# Side-chain substitutions in a nanobody designed against ribose-5-phosphate isomerase A

The target was ribose-5-phosphate isomerase A from Nitrobacter hamburgensis: MTLDALKRQAAARALEYVEDGMRLGLGTGSTAKHFVELLGERVRDGLKVVGVPTSEATRADAERCGIPLTTLDDLDRLDLTVDGADEIDPDLNLIKGGGGALLREKIVAAASERMIVIADETKWVAGLGRFPLPIEVIPFGLAATRRAIAEAFTKAGASGQMVVRKGPDGLAFVTDGGHWIFDAHLGQIPDASHLAGLLNPIPGVVEHGLFIGLARVAMLAGAQGIRVVERR

The starting binder was a 119-residue nanobody (VHH): EVQLLESGGGLVQPGGSLRLSCAASGRPISKLIMAWFRQAPGKERELVSEIGRFGYIIYADSVKGRFTISRDNSKNTLYLQMNSLKPEDTAVYYCNAAVFRGFDEDSYWGQGTLVTVSS

Folding the sequences together gives this model.
Amino acid sequence: MTLDALKRQAAARALEYVEDGMRLGLGTGSTAKHFVELLGERVRDGLKVVGVPTSEATRADAERCGIPLTTLDDLDRLDLTVDGADEIDPDLNLIKGGGGALLREKIVAAASERMIVIADETKWVAGLGRFPLPIEVIPFGLAATRRAIAEAFTKAGASGQMVVRKGPDGLAFVTDGGHWIFDAHLGQIPDASHLAGLLNPIPGVVEHGLFIGLARVAMLAGAQGIRVVERR
Amino acid sequence: EVQLLESGGGLVQPGGSLRLSCAASGRPISKLIMAWFRQAPGKERELVSEIGRFGYIIYADSVKGRFTISRDNSKNTLYLQMNSLKPEDTAVYYCNAAVFRGFDEDSYWGQGTLVTVSS
């Protein structure tokens, strides 16, 4: 079975939690795109929901699928967010941001009563950090921000090269918020919660890919079916 | 409050076919996630196939292309068509139904039906 087929199965399983009247956060990335497409099919069949997209890409996909959309200025809370992840550990802490949408994804997830993370089983890891950690930064003062981030890594027992993410044009990738991303190749992150706490106060850091305490449930699709993991 | 009753198991030669049935009562299967699991001697129970309320279908890699899950909502019955059976398909096959109440899941199991594939 292909990785894409597993992603679709995880998304289809998450759809079982959706009920009429829900206010939904709509994630970004290839797995979340399957969820948006499947949700759109149900809306066309009469399901009554409203969505808040986590990126301009997701907004466009959701509009194309006929999902009614709103904003977090119209709704200050959501019932359920469904989104993907780049890594998922046993405490349901995540690395996200491979798709460049981590800021809005984190804001939407934090506004939600529940977050379900959907993934193929290869995203399940014993410890975070093999996937490069995305850190969204303001371009102003980049060298100073890079130094402060490197110091935070050291304090958290981590180290690795930071690379400015490139877009398809070879220039720095620009997020929906107008920011840049460092991809930090740490290899392992001994204490993700500690590192997150060191990164957030840095003035040039907007947000980062460590999603601590946000995911309630993970749905992992593998050859043996869907594994549902709930946070303790 | 969902009761599941499997039938259709038996002894079959390699390469043969069987069709398992699971009669459900208590709730319409159209409102349930329905699945077949199997457990071979000395092994853990494993998912064979699942069909969701909205029509998604999952097959274990070991049965893909040989087994077909289906349901008949009017008869409230789940089916598993098993073709090209192999000795490694020998197991007790269980029908499973799941219902969600918000984020809580209730799960119901049948008694199982034995499938033996041997010459």

The target site comprised a helical face (Arg8, Gln9, Ala12, Arg13, Leu15, Glu16, Tyr17, Leu38 and Arg42), neighboring strands (Leu80, Arg114, Ile116, Val217, Val228 and Glu230), the N-terminus and the Ala223–Gly225 loop. Numbering is sequential along each chain and follows no antibody scheme; all mutations were in the binder. All structures and binding effects were computed, not measured.

Trial 1. The starting design, which had no reliable pose from which to read contacts, received p.Phe54Tyr in CDR2 and p.Phe100Leu + p.Phe103Trp + p.Asp104Ser in CDR3. With these, the binder was predicted to bind far more avidly, and it became the running best. Trp103 lay against target Tyr17, Arg114, Ile116, Val217 and Glu230, Leu100 against Glu16 and Tyr17, and Tyr54 against Arg42, while Ser104 made only glancing contact. The broad indole may have anchored the complex, although no mutation was isolated.

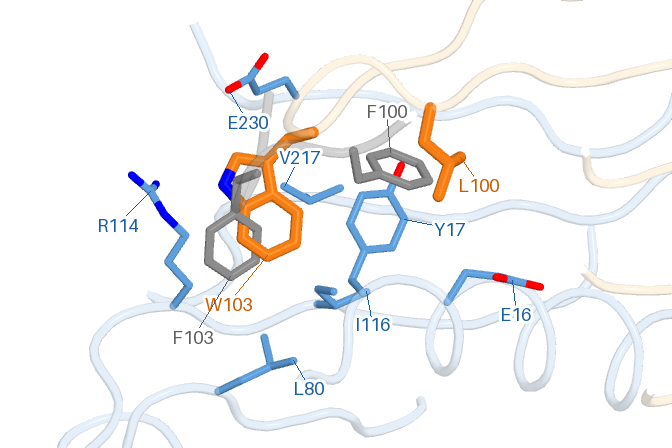
Mutations p.Phe103Trp + p.Phe100Leu (old side chains gray, new orange) with target Glu16, Tyr17, Arg114 and Ile116 (blue). Here and below, any dashes link polar atoms that lie close in one sampled model; only those that persist from model to model count as bonds in the text.

Trial 2. The set p.Ile33Arg + p.Arg53Lys + p.Tyr54Gln + p.Glu105Gln spanned all three CDRs. Ile33 had rested on target Arg13 and Glu16 and Tyr54 on Arg42, while Arg53 and Glu105 had formed salt bridges with target Glu16 and Arg13, respectively. In predicted binding, the variant was far inferior to the running best. No reliable pose emerged, perhaps because charge pairing along the helix was disrupted.

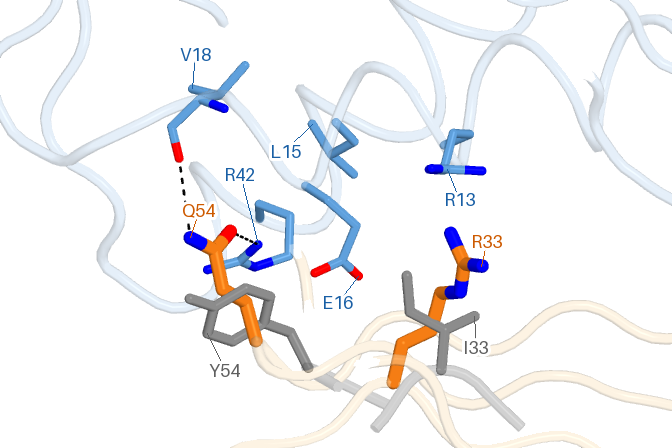
Mutations p.Tyr54Gln + p.Ile33Arg with target Arg13, Glu16 and Arg42.

Trial 3. In CDR3, p.Leu100Asp replaced a leucine lying against target Glu16 and Tyr17. The modelled interaction lost much strength against the running best. The binder could no longer be placed with confidence; a carboxylate probably repelled Glu16 and sacrificed nonpolar packing.

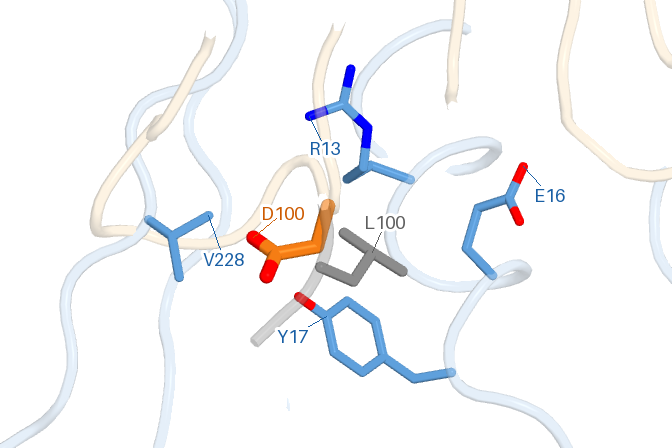
Mutation p.Leu100Asp, overlaid on the earlier pose, with target Glu16 and Tyr17.

Trial 4. In CDR1, p.Ile33Lys altered the residue resting on target Arg13 and Glu16. Taken on its own, it was predicted to disfavor binding strongly. Lys33 brought positive charge close to Arg13, and binder Glu50 lost its salt bridge to that arginine. Repulsion plausibly outweighed the hydrogen bonds gained elsewhere.

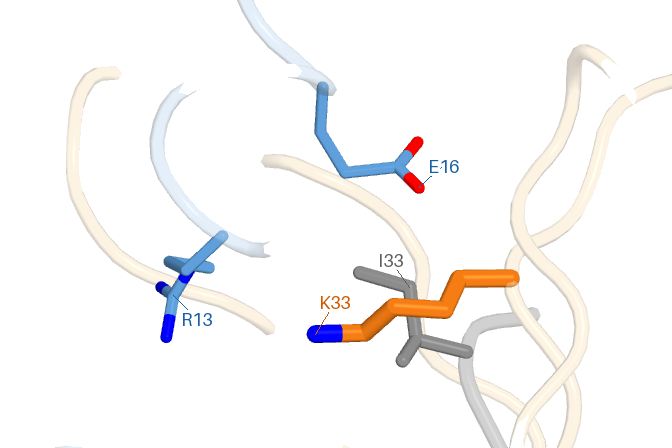
Mutation p.Ile33Lys with target Arg13 and Glu16.

Trial 5. In CDR2, p.Glu50Ser removed a glutamate that hydrogen-bonded to target Gln9 and paired with Arg13. With serine, the binder was expected to bind more avidly, and the mutation was carried forward. Ser50 made no lasting contact, but the pose shifted: binder Tyr56 reached target Arg8 and Leu38, and framework Glu44 hydrogen-bonded to target Gln224. The smaller side chain may have allowed a fit worth more than the contacts given up.

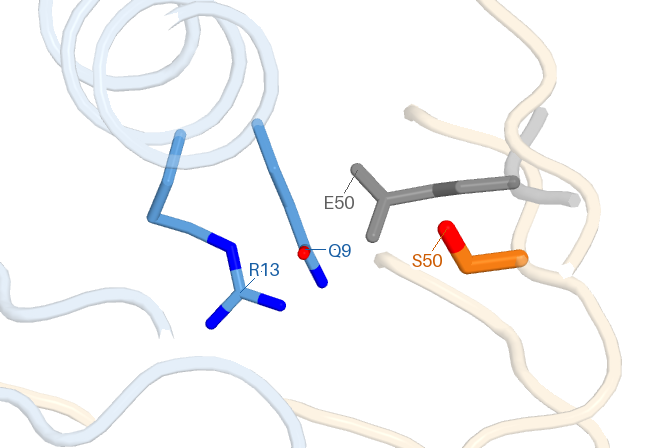
Mutation p.Glu50Ser with target Gln9 and Arg13.

Trial 6. The pair p.Ile33Arg + p.Tyr56Asn changed the isoleucine on target Arg13 and Glu16 and a CDR2 tyrosine that hydrogen-bonded to target Arg8 and covered Ala12 and Leu38. Its computed binding was far inferior to that of the running best. No dependable pose remained; added charge near Arg13 and lost nonpolar surface could both have contributed.

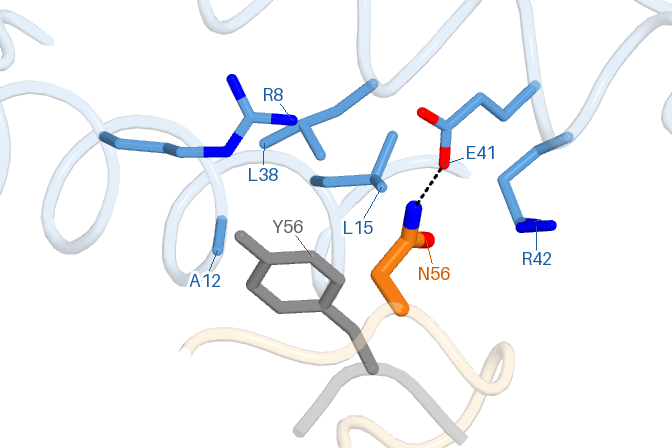
Mutation p.Tyr56Asn with target Arg8, Ala12 and Leu38.

Trial 7. Before p.Tyr54Asn + p.Ser104Asp, Tyr54 had contacted target Leu15, Glu16 and Arg42 and hydrogen-bonded to the Ala12 backbone, while Ser104 had grazed target Tyr17 and Glu230. The variant's predicted interaction lost strength against the running best. Asn54 scarcely reached the target, and Asp104 sat near the like-charged Glu230, so either could have been responsible.

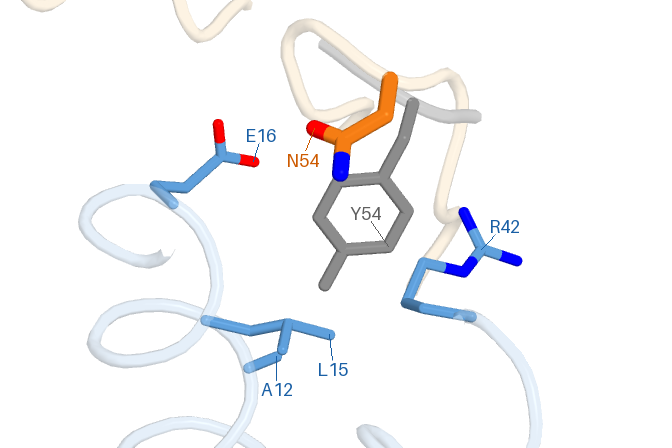
Mutation p.Tyr54Asn with target Ala12, Leu15, Glu16 and Arg42.

Trial 8. The pair p.Ile33Asp + p.Trp103Leu replaced the isoleucine on target Arg13 and Glu16 and the tryptophan on target Tyr17, Leu80, Arg114 and Ile116. Taken together, they were computed to disfavor binding strongly. No convincing complex formed, possibly because two packing sites were weakened at once.

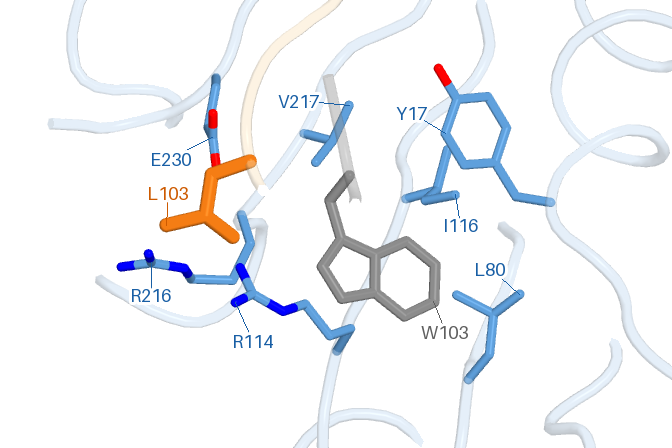
Mutation p.Trp103Leu, overlaid on the earlier pose, with target Tyr17, Leu80 and Ile116.

Trial 9. The pair p.Tyr54Trp + p.Ser104Trp enlarged the tyrosine on target Ala12, Leu15, Glu16 and Arg42 and the serine skirting Tyr17 and Glu230. With both, the binder was predicted to bind far less avidly. Trp54 kept only Arg42, losing the backbone hydrogen bond, and Trp104 remained peripheral. The added bulk apparently found no complementary surface.

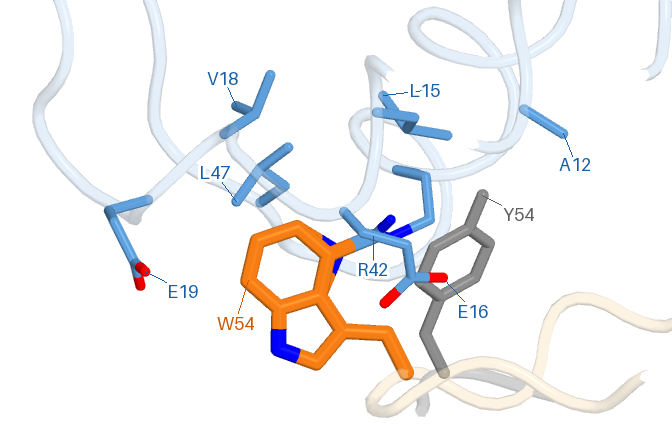
Mutation p.Tyr54Trp with target Ala12, Leu15 and Arg42.

Trial 10. Next came p.Tyr54Arg + p.Val99Ile + p.Trp103Phe + p.Glu105Tyr. Tyr54 and Trp103 had the contacts just described, Val99 had no steady partner, and Glu105 had bonded to target Arg13 and Tyr17. In modelled binding, the variant was far inferior to the running best. Its placement was uncertain; losing a salt bridge and placing arginine near target Arg42 were plausible causes.

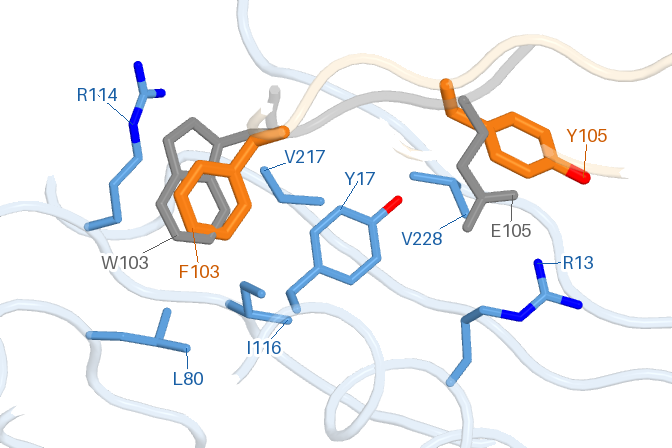
Mutations p.Trp103Phe + p.Glu105Tyr, overlaid on the earlier pose, with target Arg13, Tyr17 and Ile116.

Trial 11. The set p.Ile33Pro + p.Arg53Ser + p.Tyr54Arg + p.Trp103Leu changed the packing residues at target Arg13, Arg42 and Tyr17, along with binder Arg53, which held target Glu16 through a salt bridge and backbone hydrogen bonds. The predicted interaction lost much of the running best's strength. Without a reliable pose, the loss could not be assigned to any one mutation.

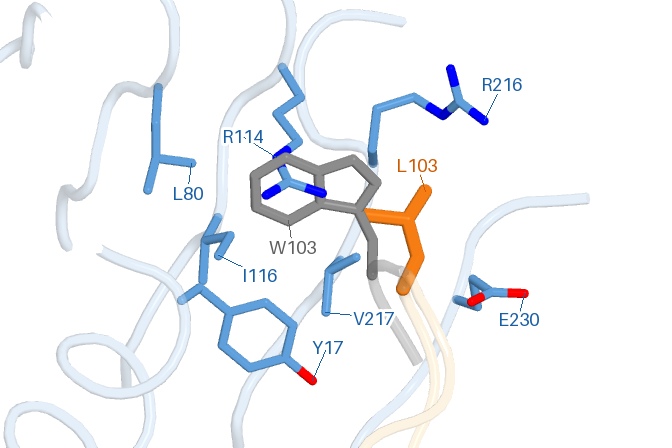
Mutation p.Trp103Leu with target Tyr17, Arg114 and Ile116.

Trial 12. In CDR3, p.Glu105Gln neutralized a glutamate that paired with target Arg13, hydrogen-bonded to Tyr17 and lay against Val228. On its own, it was predicted to disfavor binding strongly. Gln105 made only a hydrogen bond to Arg13. Because the two side chains are similar in size, charge was probably decisive.

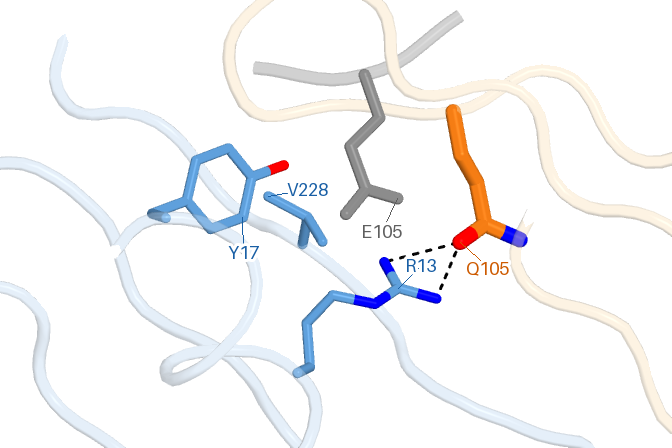
Mutation p.Glu105Gln with target Arg13, Tyr17 and Val228.

Trial 13. Here p.Trp103Leu alone replaced the indole on target Tyr17, Leu80, Arg114 and Ile116. With leucine, the binder was expected to bind less avidly. Leu103 lost Leu80 but gained target Arg216 and Val217, and binder Tyr56 lost its bond to Arg8. A flat aromatic ring presumably suited this patch better. The milder loss than in trial 8 suggested that p.Ile33Asp had added harm there.

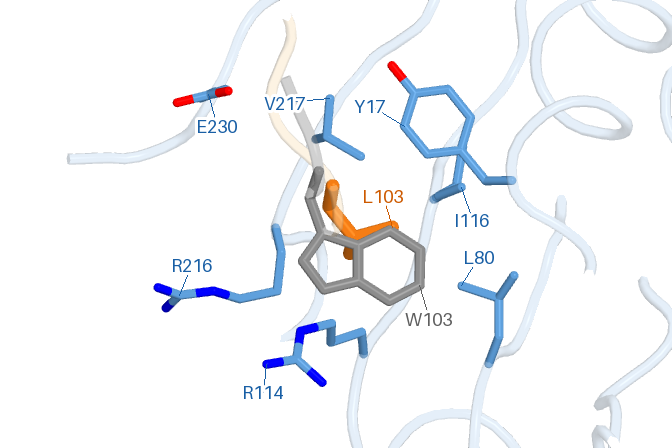
Mutation p.Trp103Leu with target Tyr17, Leu80, Arg216 and Val217.

Trial 14. In CDR2, p.Tyr56Ile + p.Ile58Ser replaced the tyrosine on target Arg8, Ala12 and Leu38 and the isoleucine on target Gln9. In predicted binding, the variant was superior to the running best, which it replaced. Ile56 retained Leu38 and Ser58 retained Gln9. New hydrogen bonds joined the binder's Ile57 backbone to target Arg8, and binder Asp61 to the target's Thr2 backbone. Together, the smaller side chains may have permitted a closer approach.

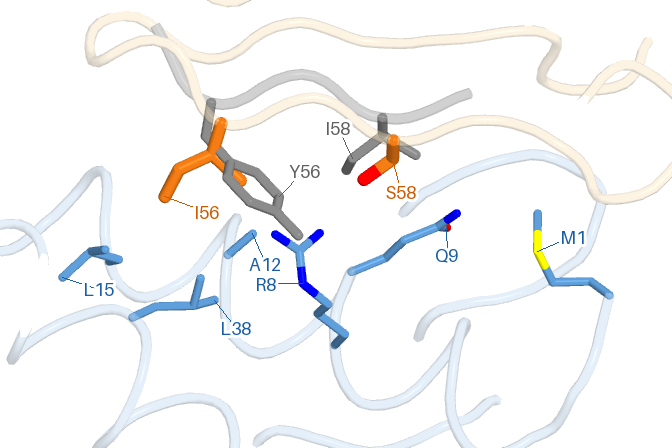
Mutations p.Tyr56Ile + p.Ile58Ser with target Arg8, Gln9 and Leu38.

Trial 15. The pair p.Ile33Lys + p.Tyr59Gly changed the isoleucine on target Arg13 and Glu16 and a CDR2 tyrosine brushing target Met1 and Gln9. The computed interaction lost much strength against the running best. No trustworthy pose was found. Lysine probably repelled Arg13, as inferred in trial 4, while the effect of glycine remained unresolved.

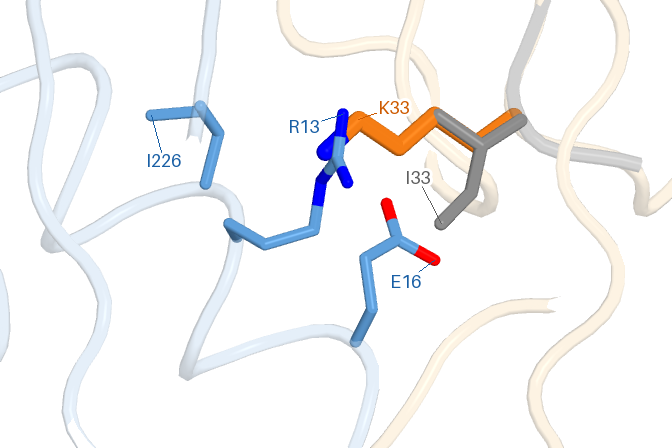
Mutation p.Ile33Lys, overlaid on the earlier pose, with target Arg13 and Glu16.

Trial 16. The mutation p.Leu100Ile moved the branch point of the side chain on target Glu16 and Tyr17. Taken on its own, it appeared binding-neutral in the predictions and was not retained. Ile100 kept both contacts, suggesting that either aliphatic shape sufficed.

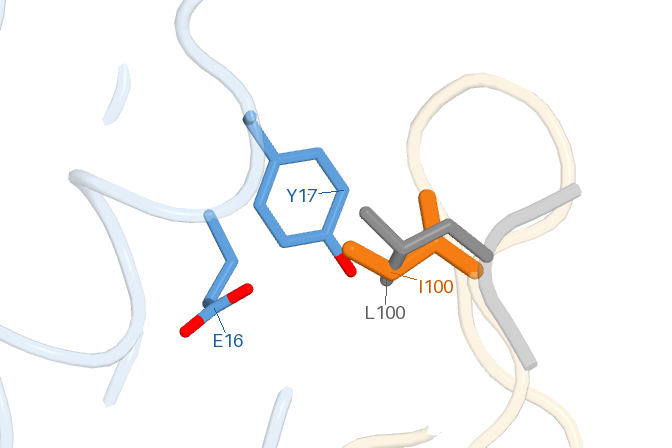
Mutation p.Leu100Ile with target Glu16 and Tyr17.

Trial 17. In CDR2, p.Tyr54Leu replaced a tyrosine that now rested only on target Arg42. With leucine, the binder was predicted to bind less avidly. Leu54 touched target Leu15 and Arg42, while binder Glu44 lost its packing against target Gln224. A phenol ring may have suited the arginine better, but the contacts did not clearly explain the loss.

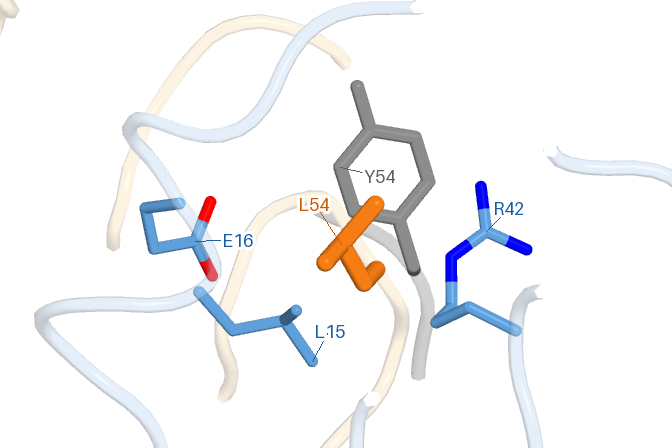
Mutation p.Tyr54Leu with target Leu15, Glu16 and Arg42.

The best design overall combined the mutations of trials 1, 5 and 14, had a confidently modelled interface, and was predicted to bind far better than the starting design: EVQLLESGGGLVQPGGSLRLSCAASGRPISKLIMAWFRQAPGKERELVSSIGRYGIISYADSVKGRFTISRDNSKNTLYLQMNSLKPEDTAVYYCNAAVLRGWSEDSYWGQGTLVTVSS

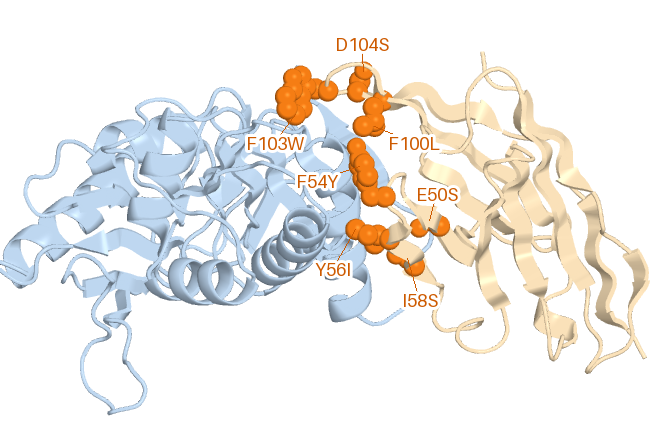
The final complex, with the target pale blue, the binder pale orange and side chains differing from the start as orange spheres.

The predictions favored a binder that met target Arg13, Glu16 and Tyr17 with complementary charges flanked by nonpolar packing. Binder Glu105 paired with Arg13 and could not be replaced by its amide; binder Arg53 paired with Glu16, though it was never varied alone. The preferred packing residues were isoleucine at 33, tyrosine at 54, leucine or isoleucine at 100, and tryptophan at 103, which spanned Tyr17 and the adjoining strands. Smaller side chains were favored in part of CDR2, namely Ser50 and, jointly, Ile56 and Ser58, while framework Glu44, Leu47 and Asp61 contacted the target's loop and N-terminus. The predictions disfavored positive charge at binder position 33, aspartate at 100, and leucine at 54 or 103. Aspartate or tryptophan at 104 also appeared in poorer designs, but only alongside other changes.